# Nanobody substitutions against a Sel1 repeat protein

A tryptophan, with its broad indole ring, is the landmark of a mostly helical site on a Sel1 repeat-containing protein from an unclassified Acidovorax. The binder is a 118-residue nanobody. All structures and binding outcomes here come from computation, not measurement.

Target (possibly a single domain): MTPVDAREEQAHEAWDAGDLPRAFQLFRSCAYEGLRSAMMNLGFFYDEGLGTPASKHLAKIWYRKARHAGDFVAANNLAILFRERHAHRSTFHWFRKAALDGDGDAWIELAKCHLKGTGTSLSAARARECLRRAMRSRFITPAGREEAQTLLRVQGVLQSLSYRRS

Starting nanobody: QVQLVESGGGLVQAGGSLRLSCVVSGSYGPINITGWYRQAPGKQRELVAAILSSGLTMYVDSVKGRFTISKDNAKKTVYLQMNSLKPEDTADYFCNLNTFSGDRSSVWGQGTQVTVSS

Predicted structure:
Amino acid sequence: MTPVDAREEQAHEAWDAGDLPRAFQLFRSCAYEGLRSAMMNLGFFYDEGLGTPASKHLAKIWYRKARHAGDFVAANNLAILFRERHAHRSTFHWFRKAALDGDGDAWIELAKCHLKGTGTSLSAARARECLRRAMRSRFITPAGREEAQTLLRVQGVLQSLSYRRS
Amino acid sequence: QVQLVESGGGLVQAGGSLRLSCVVSGSYGPINITGWYRQAPGKQRELVAAILSSGLTMYVDSVKGRFTISKDNAKKTVYLQMNSLKPEDTADYFCNLNTFSGDRSSVWGQGTQVTVSS
């Protein structure tokens, strides 16, 4: 265990104990030394105002640094930040990056964007492809898999009804 | 390393309410997915509710409108508010955490019993 890894463990212990200012300081120290997981946690502390005044601007900066360092879930947190601001194109952009980085739950979010035409053009076909990718993702939760299955079933019914009307 | 402790279960009359808590401790990845599962006697464990990595909440159909999953990130606590309880909700309730940092791992608590009497 490197010294910076031990310090990050201390940050988690401080968080468990409710000492949020100390957890913040320790995560910041580790993040400035380049620890990828600490960059994510520092971004999250700024995002939520844990142990520091909340700053969506600083959260965005640190999530971007974490993603550059290879943390694929950072794109998910960026997408959520833009979704909170109703920035639909940026929301779609960052969920797409999260999905391509391997986050299976992000494929579900992309499918919903395609079904509603938010941040992208409306396309049932692209939505179904995103859902199939979600189902095959290495990093999808059981709940996410269930949602993808449900949406695929509904889309299949709607497509069948469309053919019968022609 | 990561531990989950559930609490808040007990005996309640049908139509009543309970709030379950799951306190998460230890070092884990910056993004996690948390959920509540339940297991009735003689049955397999089933999903009840979850918060996905995207922040989307999910519920099994039998609890929609009655149960609410939420979290408090400062306290590292996940809640399940259970309203309008029915005898068929009687089960052991388990909190689950999935981490995506490093190796994938799935962590479970020991559970808390909910008994709903008619």
């Amino acid at each position: 265990m490197t010294p910076v890894d031990a310090r990050e463990e201390q940050a988690h212990e401080a968080w468990d104990a409710g000492d949020l200012p100390r957890a913040f300081q320790l995560f910041r120290s580790c993040a400035y030394e380049g620890l990828r997981s600490a960059m994510m946690n520092l971004g999250f502390f700024y995002d939520e105002g844990l142990g520091t005044p909340a700053s969506k601007h600083l959260a965005k900066i640190w999530y971007r640094k974490a993603r550059h360092a290879g943390d694929f879930v950072a794109a998910n947190n960026l997408a959520i930040l833009f979704r909170e601001r109703h920035a639909h194109r940026s929301t779609f952009h960052w969920f797409r990056k999260a999905a391509l980085d391997g986050d299976g739950d992000a494929w579900i979010e992309l499918a919903k964007c395609h079904l509603k035409g938010t941040g992208t053009s409306l396309s049932a076909a692209r939505a179904r492809e995103c859902l199939r990718r979600a189902m095959r993702s290495r990093f999808i939760t059981p709940a996410g898999r269930e949602e993808a299955q449900t949406l695929l079933r509904v889309q299949g019914v709607l497509q069948s009804l469309s053919y019968r009307r022609s | 390393q990561v531990q989950l402790v559930e609490s808040g279960g007990g005996l309640v009359q049908a139509g009543g309410s309970l709030r379950l808590s799951c306190v998460v401790s230890g070092s884990y990845g910056p993004i996690n997915i948390t959920g509540w599962y339940r297991q009735a006697p003689g049955k397999q464990r089933e999903l009840v509710a979850a918060i996905l990595s995207s922040g989307l909440t999910m519920y099994v159909d039998s609890v929609k409108g009655r149960f609410t999953i939420s979290k408090d990130n400062a306290k590292k606590t996940v809640y399940l508010q259970m309203n309008s309880l029915k005898p068929e909700d009687t089960a052991d309730y388990f909190c689950n955490l999935n981490t995506f940092s490093g190796d994938r791992s799935s962590v479970w608590g020991q559970g808390t019993q909910v008994t709903v009497s008619s």

Numbering is sequential along each chain, not by an antibody scheme. Every substitution is in the binder, and each trial is compared with the working design, the best so far.

Trial 1. Binder Gly26 (CDR1) makes a backbone hydrogen bond to target Asp16, while Ser54 (CDR2) bonds to target Arg83 and Glu109. Is G26Y+S54Q predicted to make the binder less sticky?

Result: Yes, far less. No reliable pose emerges. Either larger side chain might crowd a hydrogen-bonding site.

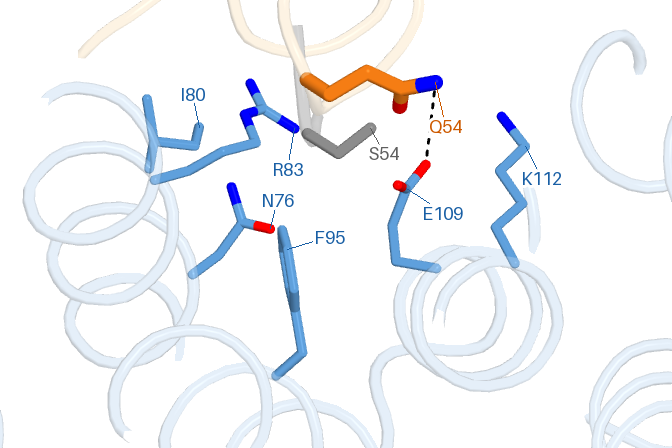
S54Q near target Arg83, Phe95 and Glu109, with the old side chain gray, the new one orange and target residues blue. The close-ups each come from a single predicted structure, whose polar contacts are dashed; only those that persist from model to model count as bonds in the text.

Trial 2. In CDR1, Ile31 rests on target Met40, Val73 and Asn77, and Ile33 on Thr141. Would I31F+I33V change predicted binding?

Result: Yes, it strengthens, and both are carried forward. Phe31 keeps only target Val73, and Val33 keeps Thr141. Binder Tyr28 gains target Trp15 and Pro30 gains Asn77, suggesting a better-seated loop, though neither substitution can be credited alone.

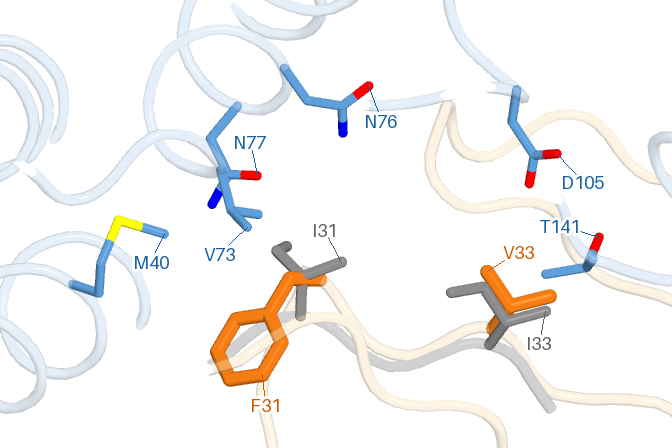
I31F+I33V near target Met40, Val73, Asn77 and Thr141.

Trial 3. Binder Ser27 (CDR1) grazes target His12, and Gly55 (CDR2) grazes Arg83. What is S27N+G55F predicted to do to the interaction?

Result: It loosens greatly, leaving no dependable pose. Glycine permits backbone shapes that phenylalanine resists, but Asn27 could also be responsible.

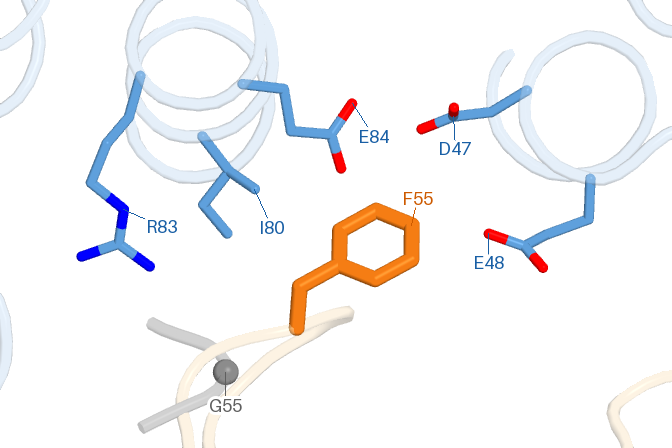
G55F near target Ile80, Arg83 and Glu84.

Trial 4. Binder Leu52 (CDR2) sits against target Ala143. Is the L52I variant predicted to bind worse?

Result: Yes, worse. Ile52 only brushes target Thr141, although binder Phe31 gains Met40. Branching closer to the backbone probably suits the small alanine surface less well.

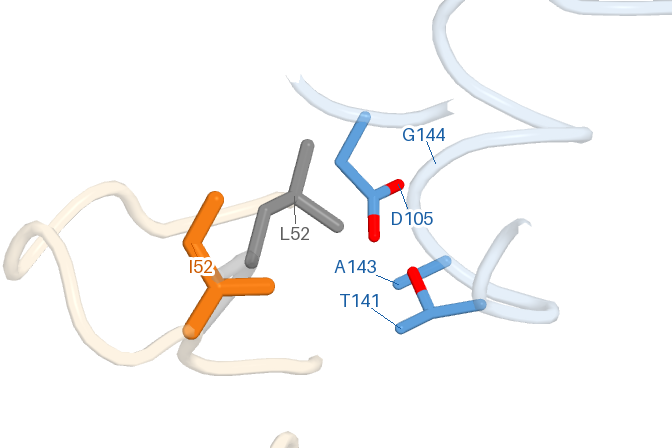
L52I near target Thr141, Ala143 and Gly144.

Trial 5. Leu52 still covers target Ala143. With L52Y, is the binder predicted to become less sticky?

Result: No, about equally sticky, and leucine stays. Tyr52 skims target Gly144 and Glu147. Binder Ser54 loses its bonds to Arg83 and Glu109, and Pro30 leaves Asn77, so the contacts do not explain the tie.

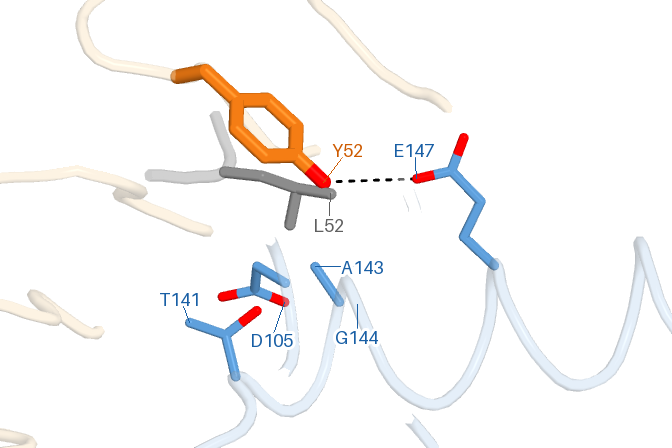
L52Y near target Ala143, Gly144 and Glu147.

Trial 6. Binder Pro30 (CDR1) lies against target Phe44 and Asn77, while Leu56 (CDR2) lightly meets Glu109 and Lys112. Would P30S+L56I alter predicted binding?

Result: Yes, it becomes much weaker, with no trustworthy pose. Losing proline's rigidity and nonpolar ring is a plausible cause, but Ile56 may contribute.

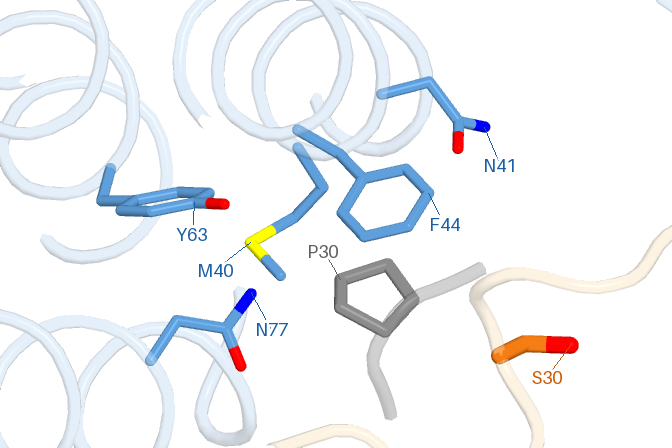
P30S, laid onto the earlier design's pose, near target Met40, Phe44 and Asn77.

Trial 7. Binder Tyr28 (CDR1) leans on target Trp15, and Asn98 (CDR3) on Thr141. What does Y28N+N98L do to the modelled interaction?

Result: It loosens sharply, and the binder cannot be placed with confidence. Removing a ring beside the tryptophan may be costly, as may replacing a polar contact with threonine.

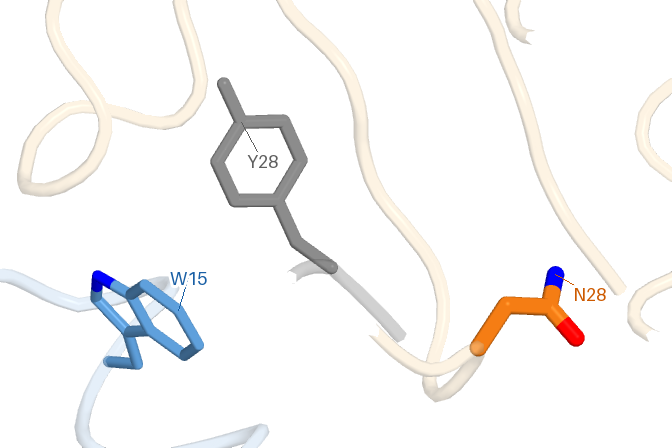
Y28N, laid onto the earlier design's pose, beside target Trp15.

Trial 8. Again, Tyr28 contacts target Trp15, and Leu56 just reaches Glu109 and Lys112. Is Y28F+L56F predicted to bind worse?

Result: No, far better, and it becomes the working design. Phe28 grazes target His12 and Asn41, while Phe56 adds a light touch on Glu147. Binder Ser27 settles against His12, and Pro30 leaves Asn77. These modest changes do not explain so large a gain or show which substitution supplies it.

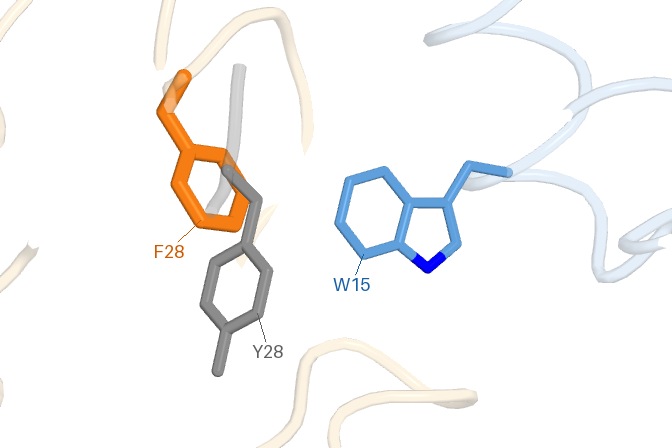
Y28F beside target Trp15.

Trial 9. In this new background, Leu52 remains on target Ala143. Does L52Y now make the binder less sticky in the model?

Result: Yes, far less. Tyr52 only skims target Asp105, Ala143 and Gly144. Binder Tyr37 gains Pro142, but Ser53 and Ser54 lose their backbone bonds to Asn76 and Arg83. The ring probably displaces CDR2, at a cost that depends on the background, given the tie in trial 5.

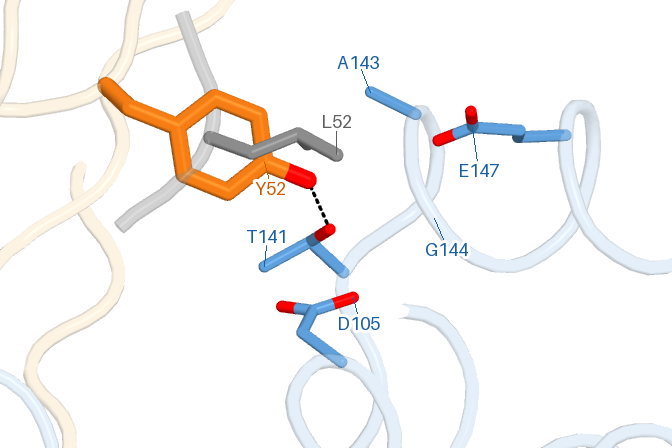
L52Y near target Asp105, Ala143 and Gly144.

Trial 10. Would L52S, another replacement for the leucine on target Ala143, change predicted binding?

Result: Yes, it weakens. Ser52 makes only glancing contacts, and binder Leu47 also loses Ala143. Binder Ser27 and Pro30 leave His12 and Met40. Ser53 gains a bond to target Asp105 and Phe56 gains Ile108, but these apparently cannot replace the nonpolar packing.

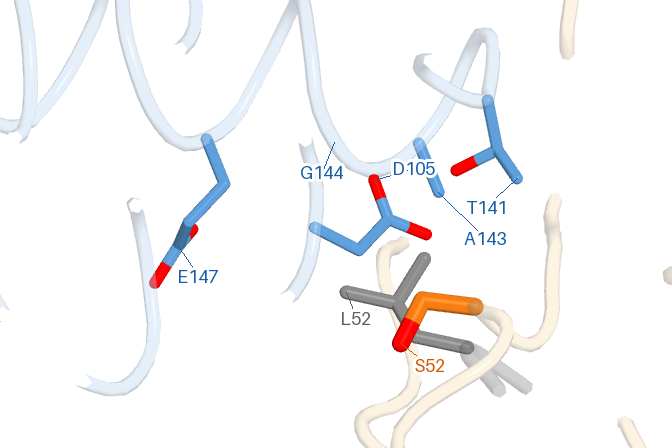
L52S near target Asp105, Thr141 and Ala143.

Trial 11. Binder Ser27 rests on target His12, and the backbone of Ser53 (CDR2) bonds to Asn76. What is S27Y+S53I predicted to do to the interaction?

Result: It loosens greatly, with no credible pose. Isoleucine may fit poorly in polar surroundings, or tyrosine may crowd His12.

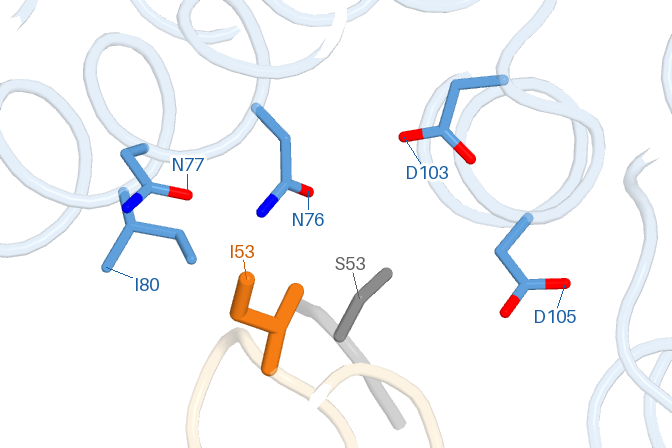
S53I, laid onto the earlier design's pose, near target Asn76, Asp103 and Asp105.

Trial 12. Binder Val33 and Asn98 both press on target Thr141. Is V33I+N98T predicted to bind worse?

Result: Yes, far worse. Ile33 keeps Thr141, whereas Thr98 only brushes target Pro142. The lost asparagine contact may matter, but so may undoing I33V.

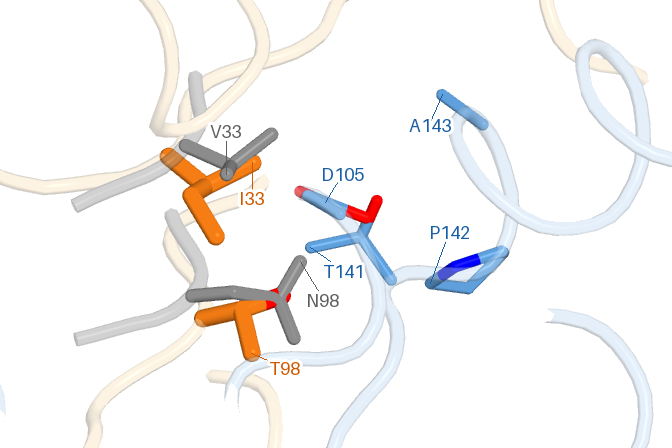
V33I+N98T near target Thr141, Pro142 and Ala143.

Trial 13. Binder Phe31 now contacts target Val73, Asn76 and Asp103. With F31W, is the binder expected to become less sticky?

Result: No, about equally sticky, so phenylalanine stays. Trp31 keeps Val73 and trades the others for target Met40, Asn41 and Phe44. Extra ring area seems to bring no net benefit.

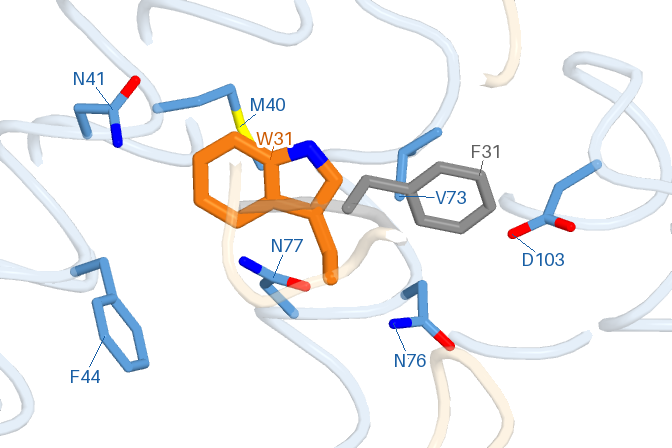
F31W near target Met40, Asn41, Phe44 and Val73.

Trial 14. Binder Phe28 lightly meets target His12 and Asn41, while Phe31 lies on Val73, Asn76 and Asp103. Would F28Y+F31I change predicted binding?

Result: Yes, it becomes far weaker. Tyr28 only grazes target His12, and Ile31 contacts Val73 and Asn77. Restoring these starting residues is costly even with Phe56 present, though the contacts do not reveal which matters more.

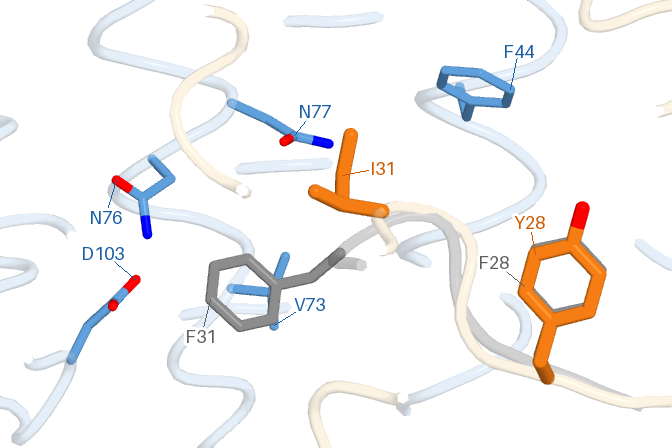
F31I from F28Y+F31I, near target Val73, Asn76 and Asn77.

Trial 15. Binder Phe56 skims target Glu109, Lys112 and Glu147. What does F56I do to the computed interaction?

Result: It loosens it. Ile56 trades Glu147 for a faint contact with target Arg83, and binder Met58 loses Ala143. The ring may cover these long side chains better and help position Met58.

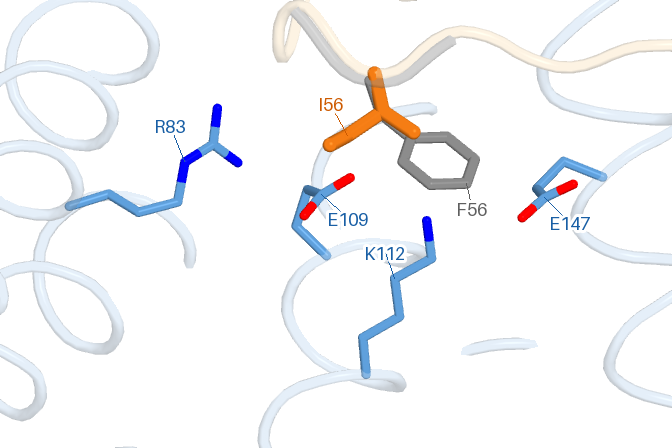
F56I near target Arg83, Glu109, Lys112 and Glu147.

Trial 16. Binder Gly55 just reaches target Arg83. Is G55T predicted to bind worse?

Result: Yes, far worse. The pose shifts, and Thr55 finds no lasting contact. Binder Val33, Leu52 and Ser53 lose target Thr141, Ala143 and Asn76, despite new CDR1 contacts with His12 and Asn41. The loop probably needs glycine's backbone freedom, which also fits trial 3.

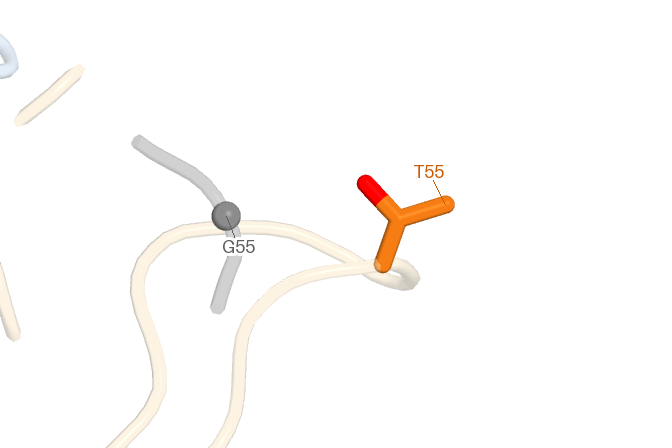
G55T, with the old binder laid onto the new pose and no target residue close enough to draw.

Trial 17. Phe31 still rests on target Val73, Asn76 and Asp103. With F31N, is the binder predicted to become less sticky?

Result: No, stickier, and Asn31 is carried forward. It keeps Val73 and hydrogen-bonds to target Asn77. Binder Phe28 gains a backbone bond to Asn41 and Phe100 gains Gly102 and Asp103, though Pro30 loses Met40. A compact amide seems to suit this partly polar spot better than either ring.

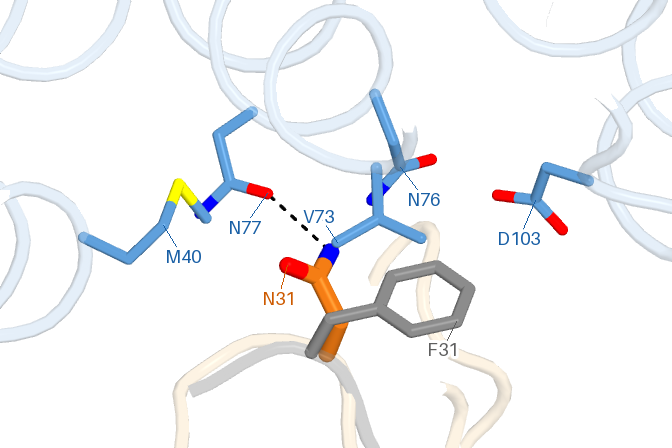
F31N near target Val73, Asn76, Asn77 and Asp103.

Trial 18. Binder Ser54 bonds to target Arg83 and Glu109 and lies against Phe95. Would S54Q alone change predicted binding?

Result: Yes, it weakens. Gln54 keeps Arg83 and Phe95 but swaps the Glu109 hydrogen bond for one to the backbone of target Asp105. Binder Phe100 loses Gly102 and Asp103. Serine's short reach probably fits better.

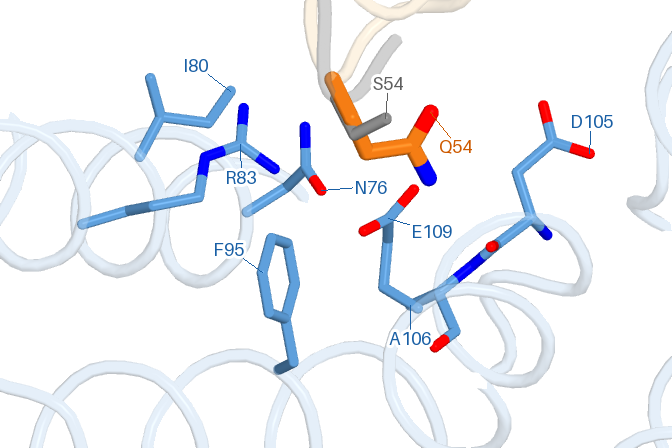
S54Q near target Arg83, Phe95, Asp105 and Glu109.

The best design overall comes from trial 17 and carries Y28F+I31N+I33V+L56F. It is predicted to bind far better than the start, with a confidently modelled interface.

Final nanobody: QVQLVESGGGLVQAGGSLRLSCVVSGSFGPNNVTGWYRQAPGKQRELVAAILSSGFTMYVDSVKGRFTISKDNAKKTVYLQMNSLKPEDTADYFCNLNTFSGDRSSVWGQGTQVTVSS

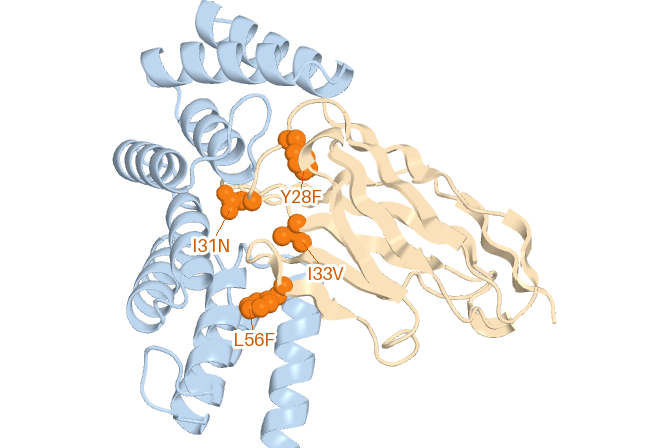
The final complex, with the target pale blue, the binder pale orange and side chains that differ from the start as orange spheres.

Around target Trp15 and Phe44, the predictions favor nonpolar rings from binder Phe28 and Pro30, although neither was tested alone. Binder Gly26 and framework Lys76 engage target Asp16, the latter through a salt bridge. At binder position 31, they favor an amide that touches target Val73 and bonds to Asn77. Binder Val33 rests on target Thr141, while Phe100 and Arg104 in CDR3 meet Phe139.

In CDR2, the predictions favor Leu52 on target Ala143, flanked by binder Leu47 and Met58. They then favor small residues: Ser53 at target Asn76, Ser54 at Arg83 and Glu109, and flexible Gly55, followed by a ring at 56. They disfavor isoleucine, serine or tyrosine at 52, glutamine at 54, threonine at 55 and isoleucine at 56. Changes at binder positions 26, 27, 30, 53 and 98 fare poorly only in pairs, so their individual costs remain uncertain.